Antibody Fv variants against a DUF4242 domain-containing protein

The target is a bacterial DUF4242 domain-containing protein.

Target sequence: MNKYIATHTFKSEALRTQYYEVAGSMAPADIKAMVTGDKAVCLKNWTNGEKSMKAYCQWEADSPEAIIEQLGDMNNFFHTESEEMNDEIDFTSM

Starting Fv, numbered sequentially along each chain: VH: QVQLVQSGAEVKKPGASVKVSCKASGYNFEIYGMHWVRQAPGQGLEWMGYIVPVIHVIKYNEKFRGKATMTSDTSASTAYMELSSLRSDDTAVYYCARGAYKGGGAAYWGQGTTVTVSS VL: DIVMTQSPSTLSASVGDRVTITCKASQDVYKVLAWYQQKPGKAPKLLISDATRLQSGVPSRFSGSGSGTEFTLTISSLQPDDFATYFCQQLWASPMTFGQGTKLEIK

In silico complex, binder last:
Amino acid sequence: MNKYIATHTFKSEALRTQYYEVAGSMAPADIKAMVTGDKAVCLKNWTNGEKSMKAYCQWEADSPEAIIEQLGDMNNFFHTESEEMNDEIDFTSM
Amino acid sequence: QVQLVQSGAEVKKPGASVKVSCKASGYNFEIYGMHWVRQAPGQGLEWMGYIVPVIHVIKYNEKFRGKATMTSDTSASTAYMELSSLRSDDTAVYYCARGAYKGGGAAYWGQGTTVTVSS
Amino acid sequence: DIVMTQSPSTLSASVGDRVTITCKASQDVYKVLAWYQQKPGKAPKLLISDATRLQSGVPSRFSGSGSGTEFTLTISSLQPDDFATYFCQQLWASPMTFGQGTKLEIK
Repeated sequence: MNKYIATHTFKSEALRTQYYEVAGSMAPADIKAMVTGDKAVCLKNWTNGEKSMKAYCQWEADSPEAIIEQLGDMNNFFHTESEEMNDEIDFTSM
Repeated sequence: QVQLVQSGAEVKKPGASVKVSCKASGYNFEIYGMHWVRQAPGQGLEWMGYIVPVIHVIKYNEKFRGKATMTSDTSASTAYMELSSLRSDDTAVYYCARGAYKGGGAAYWGQGTTVTVSS
Repeated sequence: DIVMTQSPSTLSASVGDRVTITCKASQDVYKVLAWYQQKPGKAPKLLISDATRLQSGVPSRFSGSGSGTEFTLTISSLQPDDFATYFCQQLWASPMTFGQGTKLEIK
């Protein structure tokens, strides 16, 4: 698997609102399971509610296509573009 | 105004099936989770599962997998729960409930459907 | 499955009393916990969500506290309308289990 940063751009403000309502109606552990598969695993997610039309995710995945496949029906709310990012510096652990 | 109206009471014999309906109004049906909860006579509440129609998520309590089948019809704003191979210990009140956005919990409940299984 | 254990199972109290009901989770459920009131023959009524957030229309004498594995529902001054059965529910993970219930009876 390779490391990716995925950018999710909501298709509209209405779909952004629906996304947050859907996610808020699920058990958090069920959301984790939905983004955890054999070919793609979401490690972190960053959102800013109504302040942003974007959300970001850190993935380990076989490919950008594996990320899209893992997201399934969540792709109805946003477009996803993924970029491989294989080098990391964690300034808090230095 | 959010309302959940369930189908009427059912009396069934062992081995039969029953399909309980839950008609929703006052909100966008497909974007909220619909939960099913049962309560046997004199007993506590037991979570059976939930369905989130827009993303095609269905989660069952494994105790009821194979016993209960949850479905929905978005065009009718109606959720269904079918119970198969009924036994006397399936006698209970069955509730549908909609979870609240932010903070969880079910703020809206149907009136309950009594299913009685007797020979 | 996450087991939710309520205590006490039955509580006798008088109007005006301060009552406390405890709910213990078998593992961390963070703050993803709700409290319900149920009267005979009626559907449960949501009192508190997210461990501490009072639902609209619920009297301010009801409060919730806790996080992680231990949670408390408090009624600061018991009223006649409060005699009912109370349930906690964790919503952190499926199955979203309830506690066994606490029956609050008039003394």

All structures and changes in binding described here are computed predictions, not measurements.

Trial 1. Heavy Y32->A scores about level with the starting design, which remains the template. In CDR-H1, the tyrosine rests against target E21, whereas alanine only grazes target E21 and S25. Heavy K59 gains a salt bridge to target D30, which may offset the loss of the ring.

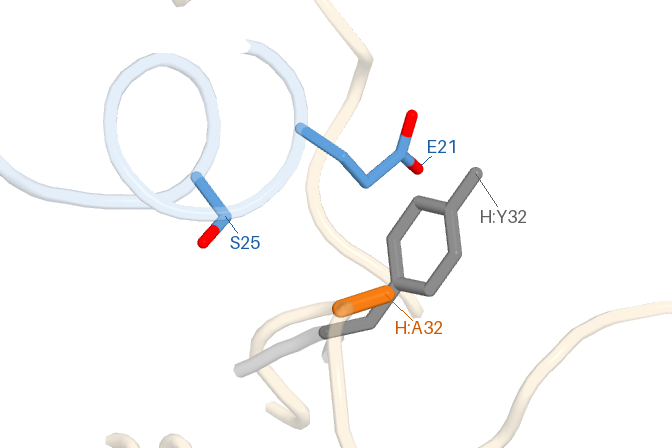
Heavy Y32->A beside target E21 and S25, with the old side chain in gray, the new one in orange and target residues in blue. Only one of the repeated predictions is pictured each time, with dashes for its possible hydrogen bonds; the discussion ignores those that don't recur across predictions.

Trial 2. Light S94->F scores far below the template. The serine, in CDR-L3, forms a hydrogen bond with target D30. With phenylalanine the complex cannot be modelled reliably, so its contacts are unknown. A plausible reading is that a bulky, nonpolar ring is a poor substitute for a hydroxyl beside a carboxylate.

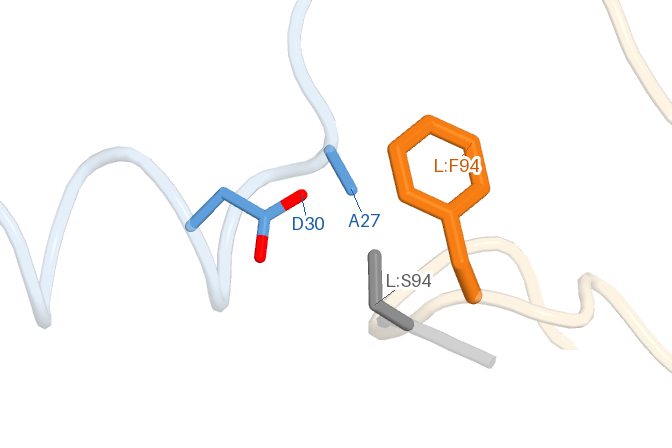
Light S94->F, shown with target A27 and D30.

Trial 3. Heavy G99->N gives stronger predicted binding, and this variant becomes the template. The glycine in CDR-H3 has no consistent contact with the target. Asparagine reaches target S25, lying against this helix residue and forming a hydrogen bond with it. The gain could come from the bond, from filling empty space, or from both.

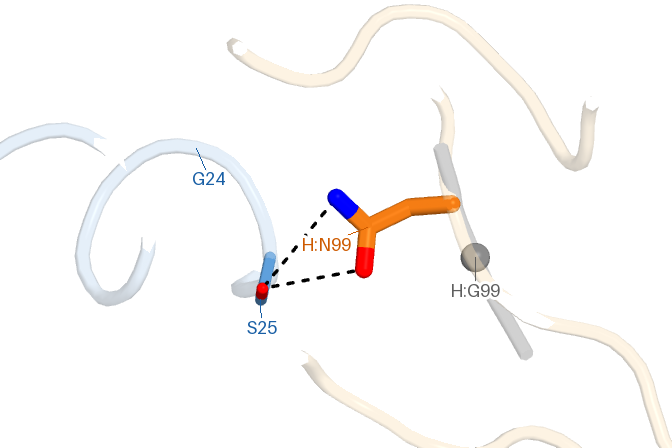
Heavy G99->N, shown with target G24 and S25.

Trial 4. With light S94->G, predicted binding is much weaker than for the template. Glycine gives up the hydrogen bond to target D30 and only brushes target A27. Elsewhere, heavy I55 loses contact with target M74, and the hydrogen bond from heavy N99 moves to the backbone of target S25. Since both a larger and a smaller residue do badly at light 94, the serine hydroxyl is probably what matters.

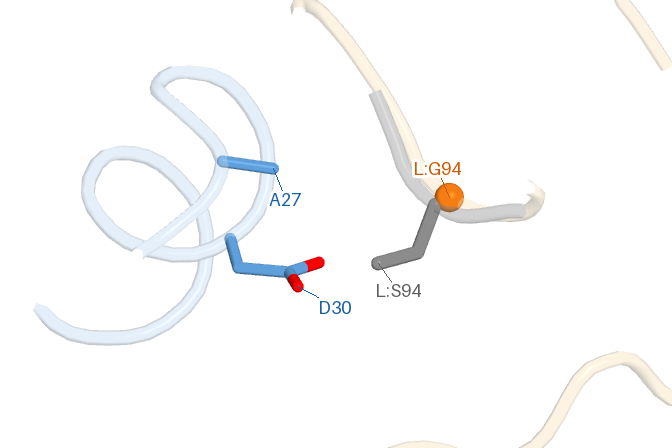
Light S94->G, shown with target A27 and D30.

Trial 5. Light L91->I leaves predicted binding essentially unchanged, and the template keeps leucine. Either residue at this CDR-L3 position makes only glancing contact with target A27 and P28. Moving the branch point of a side chain at the fringe of the interface appears to matter little.

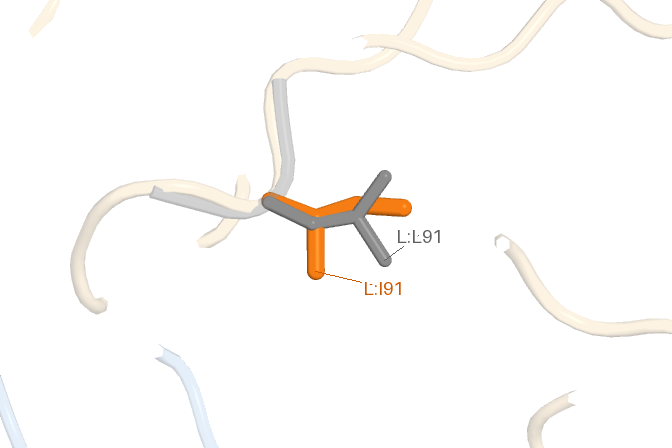
Light L91->I, with no target residue near enough to be drawn.

Trial 6. Heavy N99->F and light W92->L together score above the template, and both are carried forward. Phenylalanine stays against target S25 but cannot make the asparagine's hydrogen bond. In CDR-L3, leucine preserves the tryptophan's contact with target P28 and its main-chain hydrogen bond to the backbone of target A29. Polar contacts appear elsewhere: heavy H35 bonds to the backbone of target S25, heavy Y101 bonds to target E50, and heavy K59 forms a salt bridge with target D30. Meanwhile, heavy V57 eases away from target M26, and light V32 from target P28. This trial alone cannot divide the credit between the mutations.

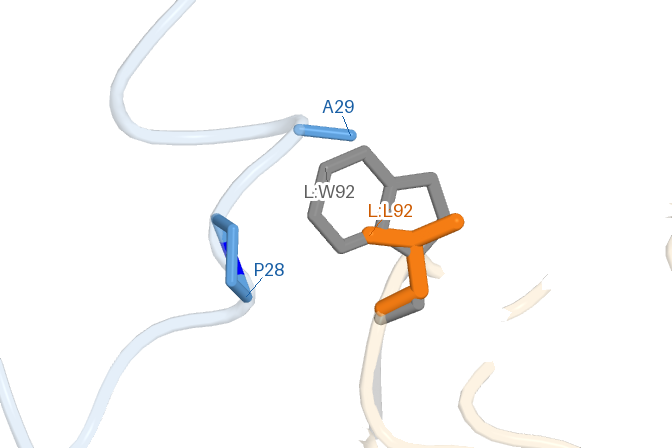
Light W92->L, shown with target P28 and A29.

Trial 7. Heavy G103->S weakens predicted binding and is not kept. This CDR-H3 glycine just reaches target G24, and serine finds no lasting contact. The losses lie mostly at other residues: hydrogen bonds from heavy Y32 to target E21 and from heavy Y101 to target E50 disappear, as does the contact of heavy K102 with target Y20. Glycine may allow a loop shape that positions its neighbours.

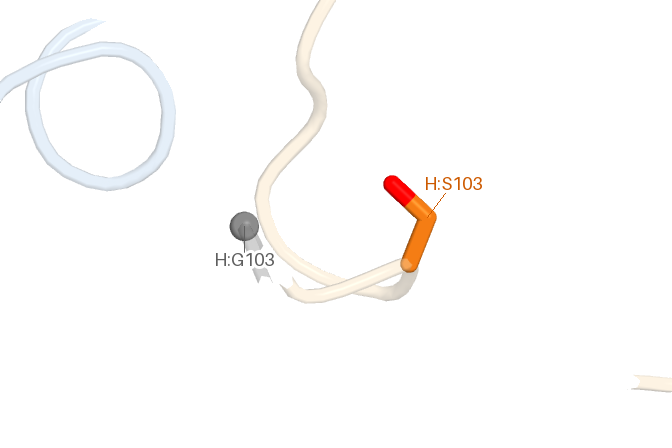
Heavy G103->S, with the old binder laid onto the new pose and no target residue near enough to be drawn.

Trial 8. Heavy F99->N scores below the template, so phenylalanine stays. Asparagine recovers its hydrogen bond to target S25, and heavy V57 returns to target M26. However, heavy K59 loses its salt bridge to target D30, heavy Y101 its bond to target E50, and heavy V52 its contact with target V22. Because light L92 is unchanged, the comparison isolates a benefit from the phenylalanine. Its ring seems to support the surrounding interface better than the smaller amide does.

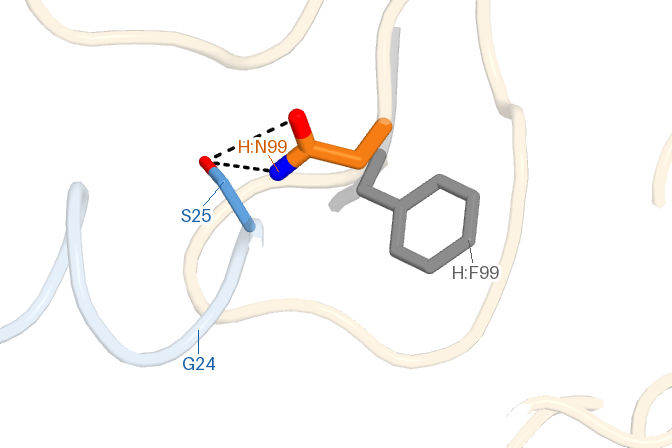
Heavy F99->N, shown with target G24 and S25.

Trial 9. The pair heavy V52->I and heavy G103->E scores far below the template, and neither is kept. In CDR-H2, isoleucine extends the valine's contact with target V22 to S25 and M26, while the glutamate finds no stable partner. Heavy Y101 exchanges its bond to target E50 for a backbone hydrogen bond to target E21 and contact with target G24. Heavy Y32 and H35 also lose their bonds to target E21 and S25, respectively. The disturbance resembles trial 7 and casts suspicion on replacing the glycine, though this trial does not separate the mutations.

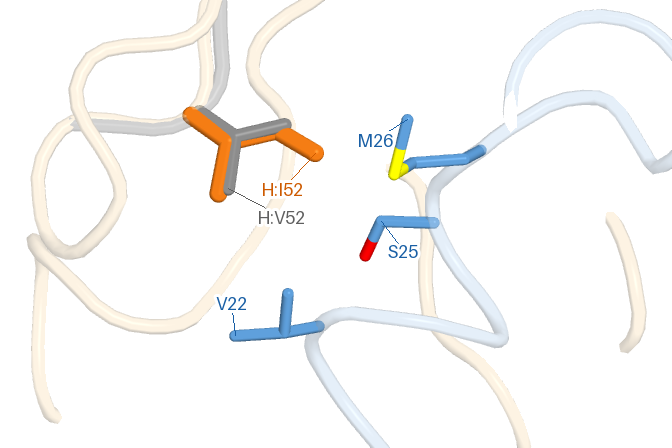
Heavy V52->I, shown with target V22, S25 and M26.

Trial 10. Combining heavy G33->H with heavy K59->N makes predicted binding much weaker, and the template stands. The backbone of G33, in CDR-H1, bonds to target S25, while K59, in CDR-H2, lies against target D30 and pairs with its charge. The variant has no trustworthy modelled placement on the target. Histidine may crowd a close backbone approach, and asparagine cannot form a salt bridge, so either or both could be responsible.

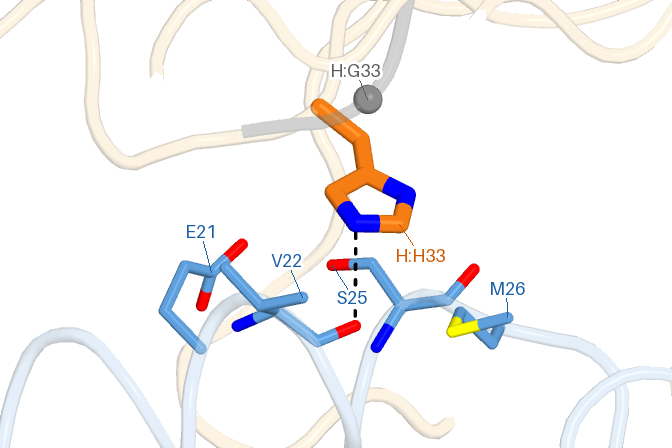
Heavy G33->H, shown with target E21, V22, S25 and M26.

Trial 11. Heavy V57->L scores on a par with the template and is not adopted. The longer CDR-H2 side chain settles against target M26, which valine only skims. At the same time, heavy V52 loses contact with target V22 and heavy I55 with target F77, so hydrophobic contact seems to be redistributed with no net benefit.

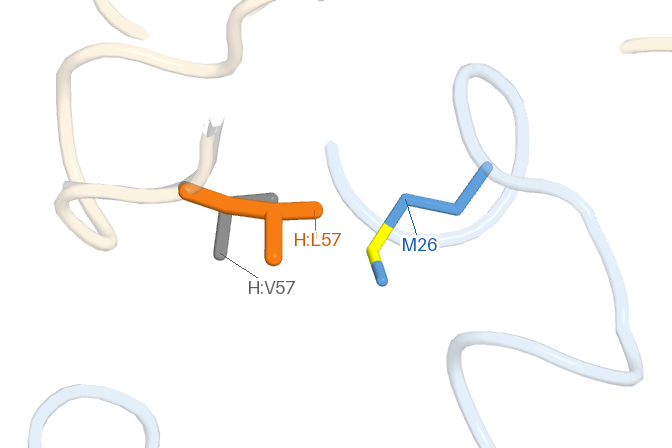
Heavy V57->L, shown with target M26.

Trial 12. Light M96->R falls far below the template. The CDR-L3 methionine sits against target A27. Arginine keeps that contact and adds hydrogen bonds to the backbone of target S25 and M26, while heavy V57 also meets M26. Yet heavy V52 loses target V22, and heavy K102 loses both target Y20 and its salt bridge to target E50. Fitting a long, charged group into this site probably costs more than the new bonds return.

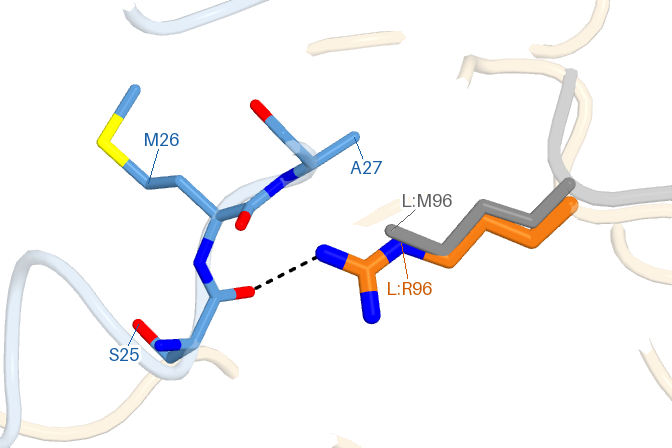
Light M96->R, shown with target S25, M26 and A27.

Trial 13. Heavy G33->L gives far weaker predicted binding, so the template retains glycine. Leucine presses against target S25 and M26, but the glycine's backbone hydrogen bond to S25 is gone. Heavy H35 also loses its bond to that serine, and heavy K102 parts from target Y20 and E50. Consistent with trial 10, a bulky side chain here appears to keep CDR-H1 from seating closely on the target helix.

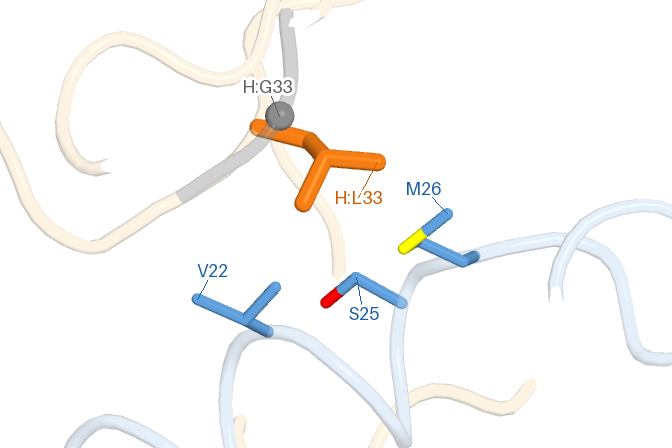
Heavy G33->L, shown with target V22, S25 and M26.

Trial 14. Heavy I31->T scores above the template and is carried forward. The CDR-H1 isoleucine lies against target Q18 and E21. Threonine keeps the Q18 contact and forms a hydrogen bond with E21, while its main chain bonds to the backbone of target V22. Heavy Y32 gives up its own bond to target E21. A smaller branched residue with a hydroxyl seems better suited to this polar stretch of helix.

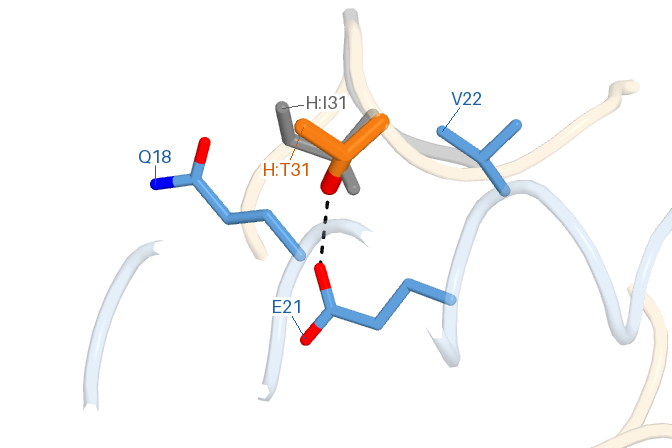
Heavy I31->T, shown with target Q18, E21 and V22.

Trial 15. Heavy V52->I on its own makes no clear difference to predicted binding, and valine stays. Isoleucine again adds target S25 and M26 to the contact with target V22, but heavy I55 loses M26 in exchange. Although the template has changed since trial 9, this result suggests that the large drop there came from heavy G103->E, alone or through the combination.

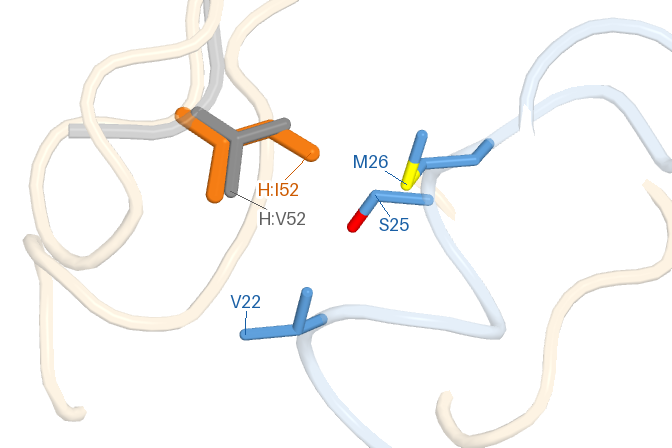
Heavy V52->I, shown with target V22, S25 and M26.

Trial 16. Light A93->L scores about the same as the template and is not retained. Alanine and leucine both make only marginal contact with target A27 and A29, so the added bulk in CDR-L3 apparently finds little to engage. Heavy I55 loses contact with target M26, at no evident cost.

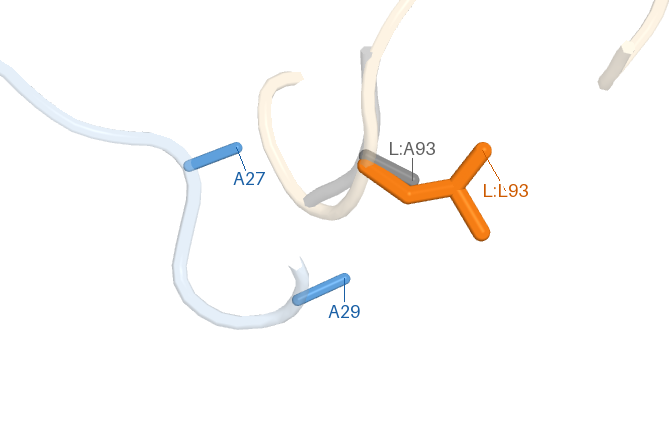
Light A93->L, shown with target A27 and A29.

Trial 17. With heavy Y32->D and heavy F99->Q, the variant scores far below the template, and neither mutation is kept. Aspartate loses the tyrosine's contact with target E21 and only grazes target S25, while glutamine lies against S25 as phenylalanine does. Heavy T31 loses its backbone bond to target V22, and heavy K102 its salt bridge to target E50. Alanine is tolerated at heavy 32 in trial 1, so any harm from aspartate may reflect its negative charge near target E21. Trial 8 suggests that losing the ring at heavy 99 also contributes, but neither mutation is tested alone.

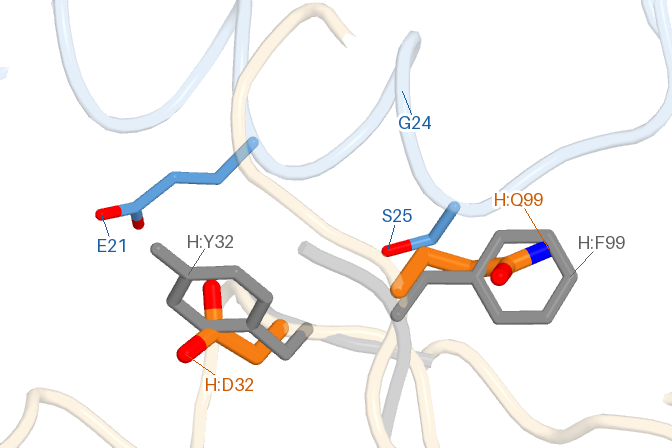
Heavy F99->Q and heavy Y32->D, shown with target E21, G24 and S25.

The best design overall is the template from trial 14. It differs from the start by heavy I31->T, heavy G99->F and light W92->L. Its predicted binding is much stronger than that of the start, and its interface is modelled with confidence.

Final Fv: VH: QVQLVQSGAEVKKPGASVKVSCKASGYNFETYGMHWVRQAPGQGLEWMGYIVPVIHVIKYNEKFRGKATMTSDTSASTAYMELSSLRSDDTAVYYCARFAYKGGGAAYWGQGTTVTVSS VL: DIVMTQSPSTLSASVGDRVTITCKASQDVYKVLAWYQQKPGKAPKLLISDATRLQSGVPSRFSGSGSGTEFTLTISSLQPDDFATYFCQQLLASPMTFGQGTKLEIK

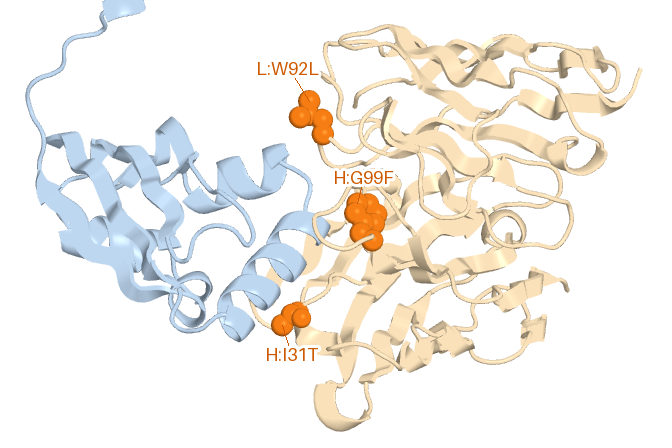
The whole final complex, with the target in pale blue, the binder in pale orange and the side chains that differ from the start as orange spheres.

Against this target, the predictions favor a binder that fits closely around target S25 and engages both the helix leading up to it and the residues that follow, through D30. Near target S25, they favor glycine at heavy 33, whose backbone bonds to the serine, and phenylalanine at heavy 99, which scores above asparagine, itself above glycine. Small hydroxyl side chains suit the acidic residues on either side, with heavy T31 facing target E21 and light S94 facing target D30. Glycine is preferred at heavy 103, probably because it helps heavy Y101 and K102 reach target Y20 and E50.

Nonpolar side chains carry much of the remaining modelled interface. Light M96 meets target A27, light L92 meets target P28, heavy V52 meets target V22, and heavy I55 spans target V22, M26, D73, M74 and F77. Hydrogen bonds run from heavy H35, Y50 and H56 to target S25, D30 and D73, respectively, though these positions, like heavy I55, are not varied. The aliphatic swaps tried singly at heavy 52 and 57 and light 91 and 93 change little.

The predictions argue against bulk at heavy 33, a side chain at heavy 103, loss of the hydroxyl at light 94, arginine at light 96 and, less certainly, an acidic residue at heavy 32. They favor new contacts that leave the surrounding hydrogen bonds and salt bridges largely intact.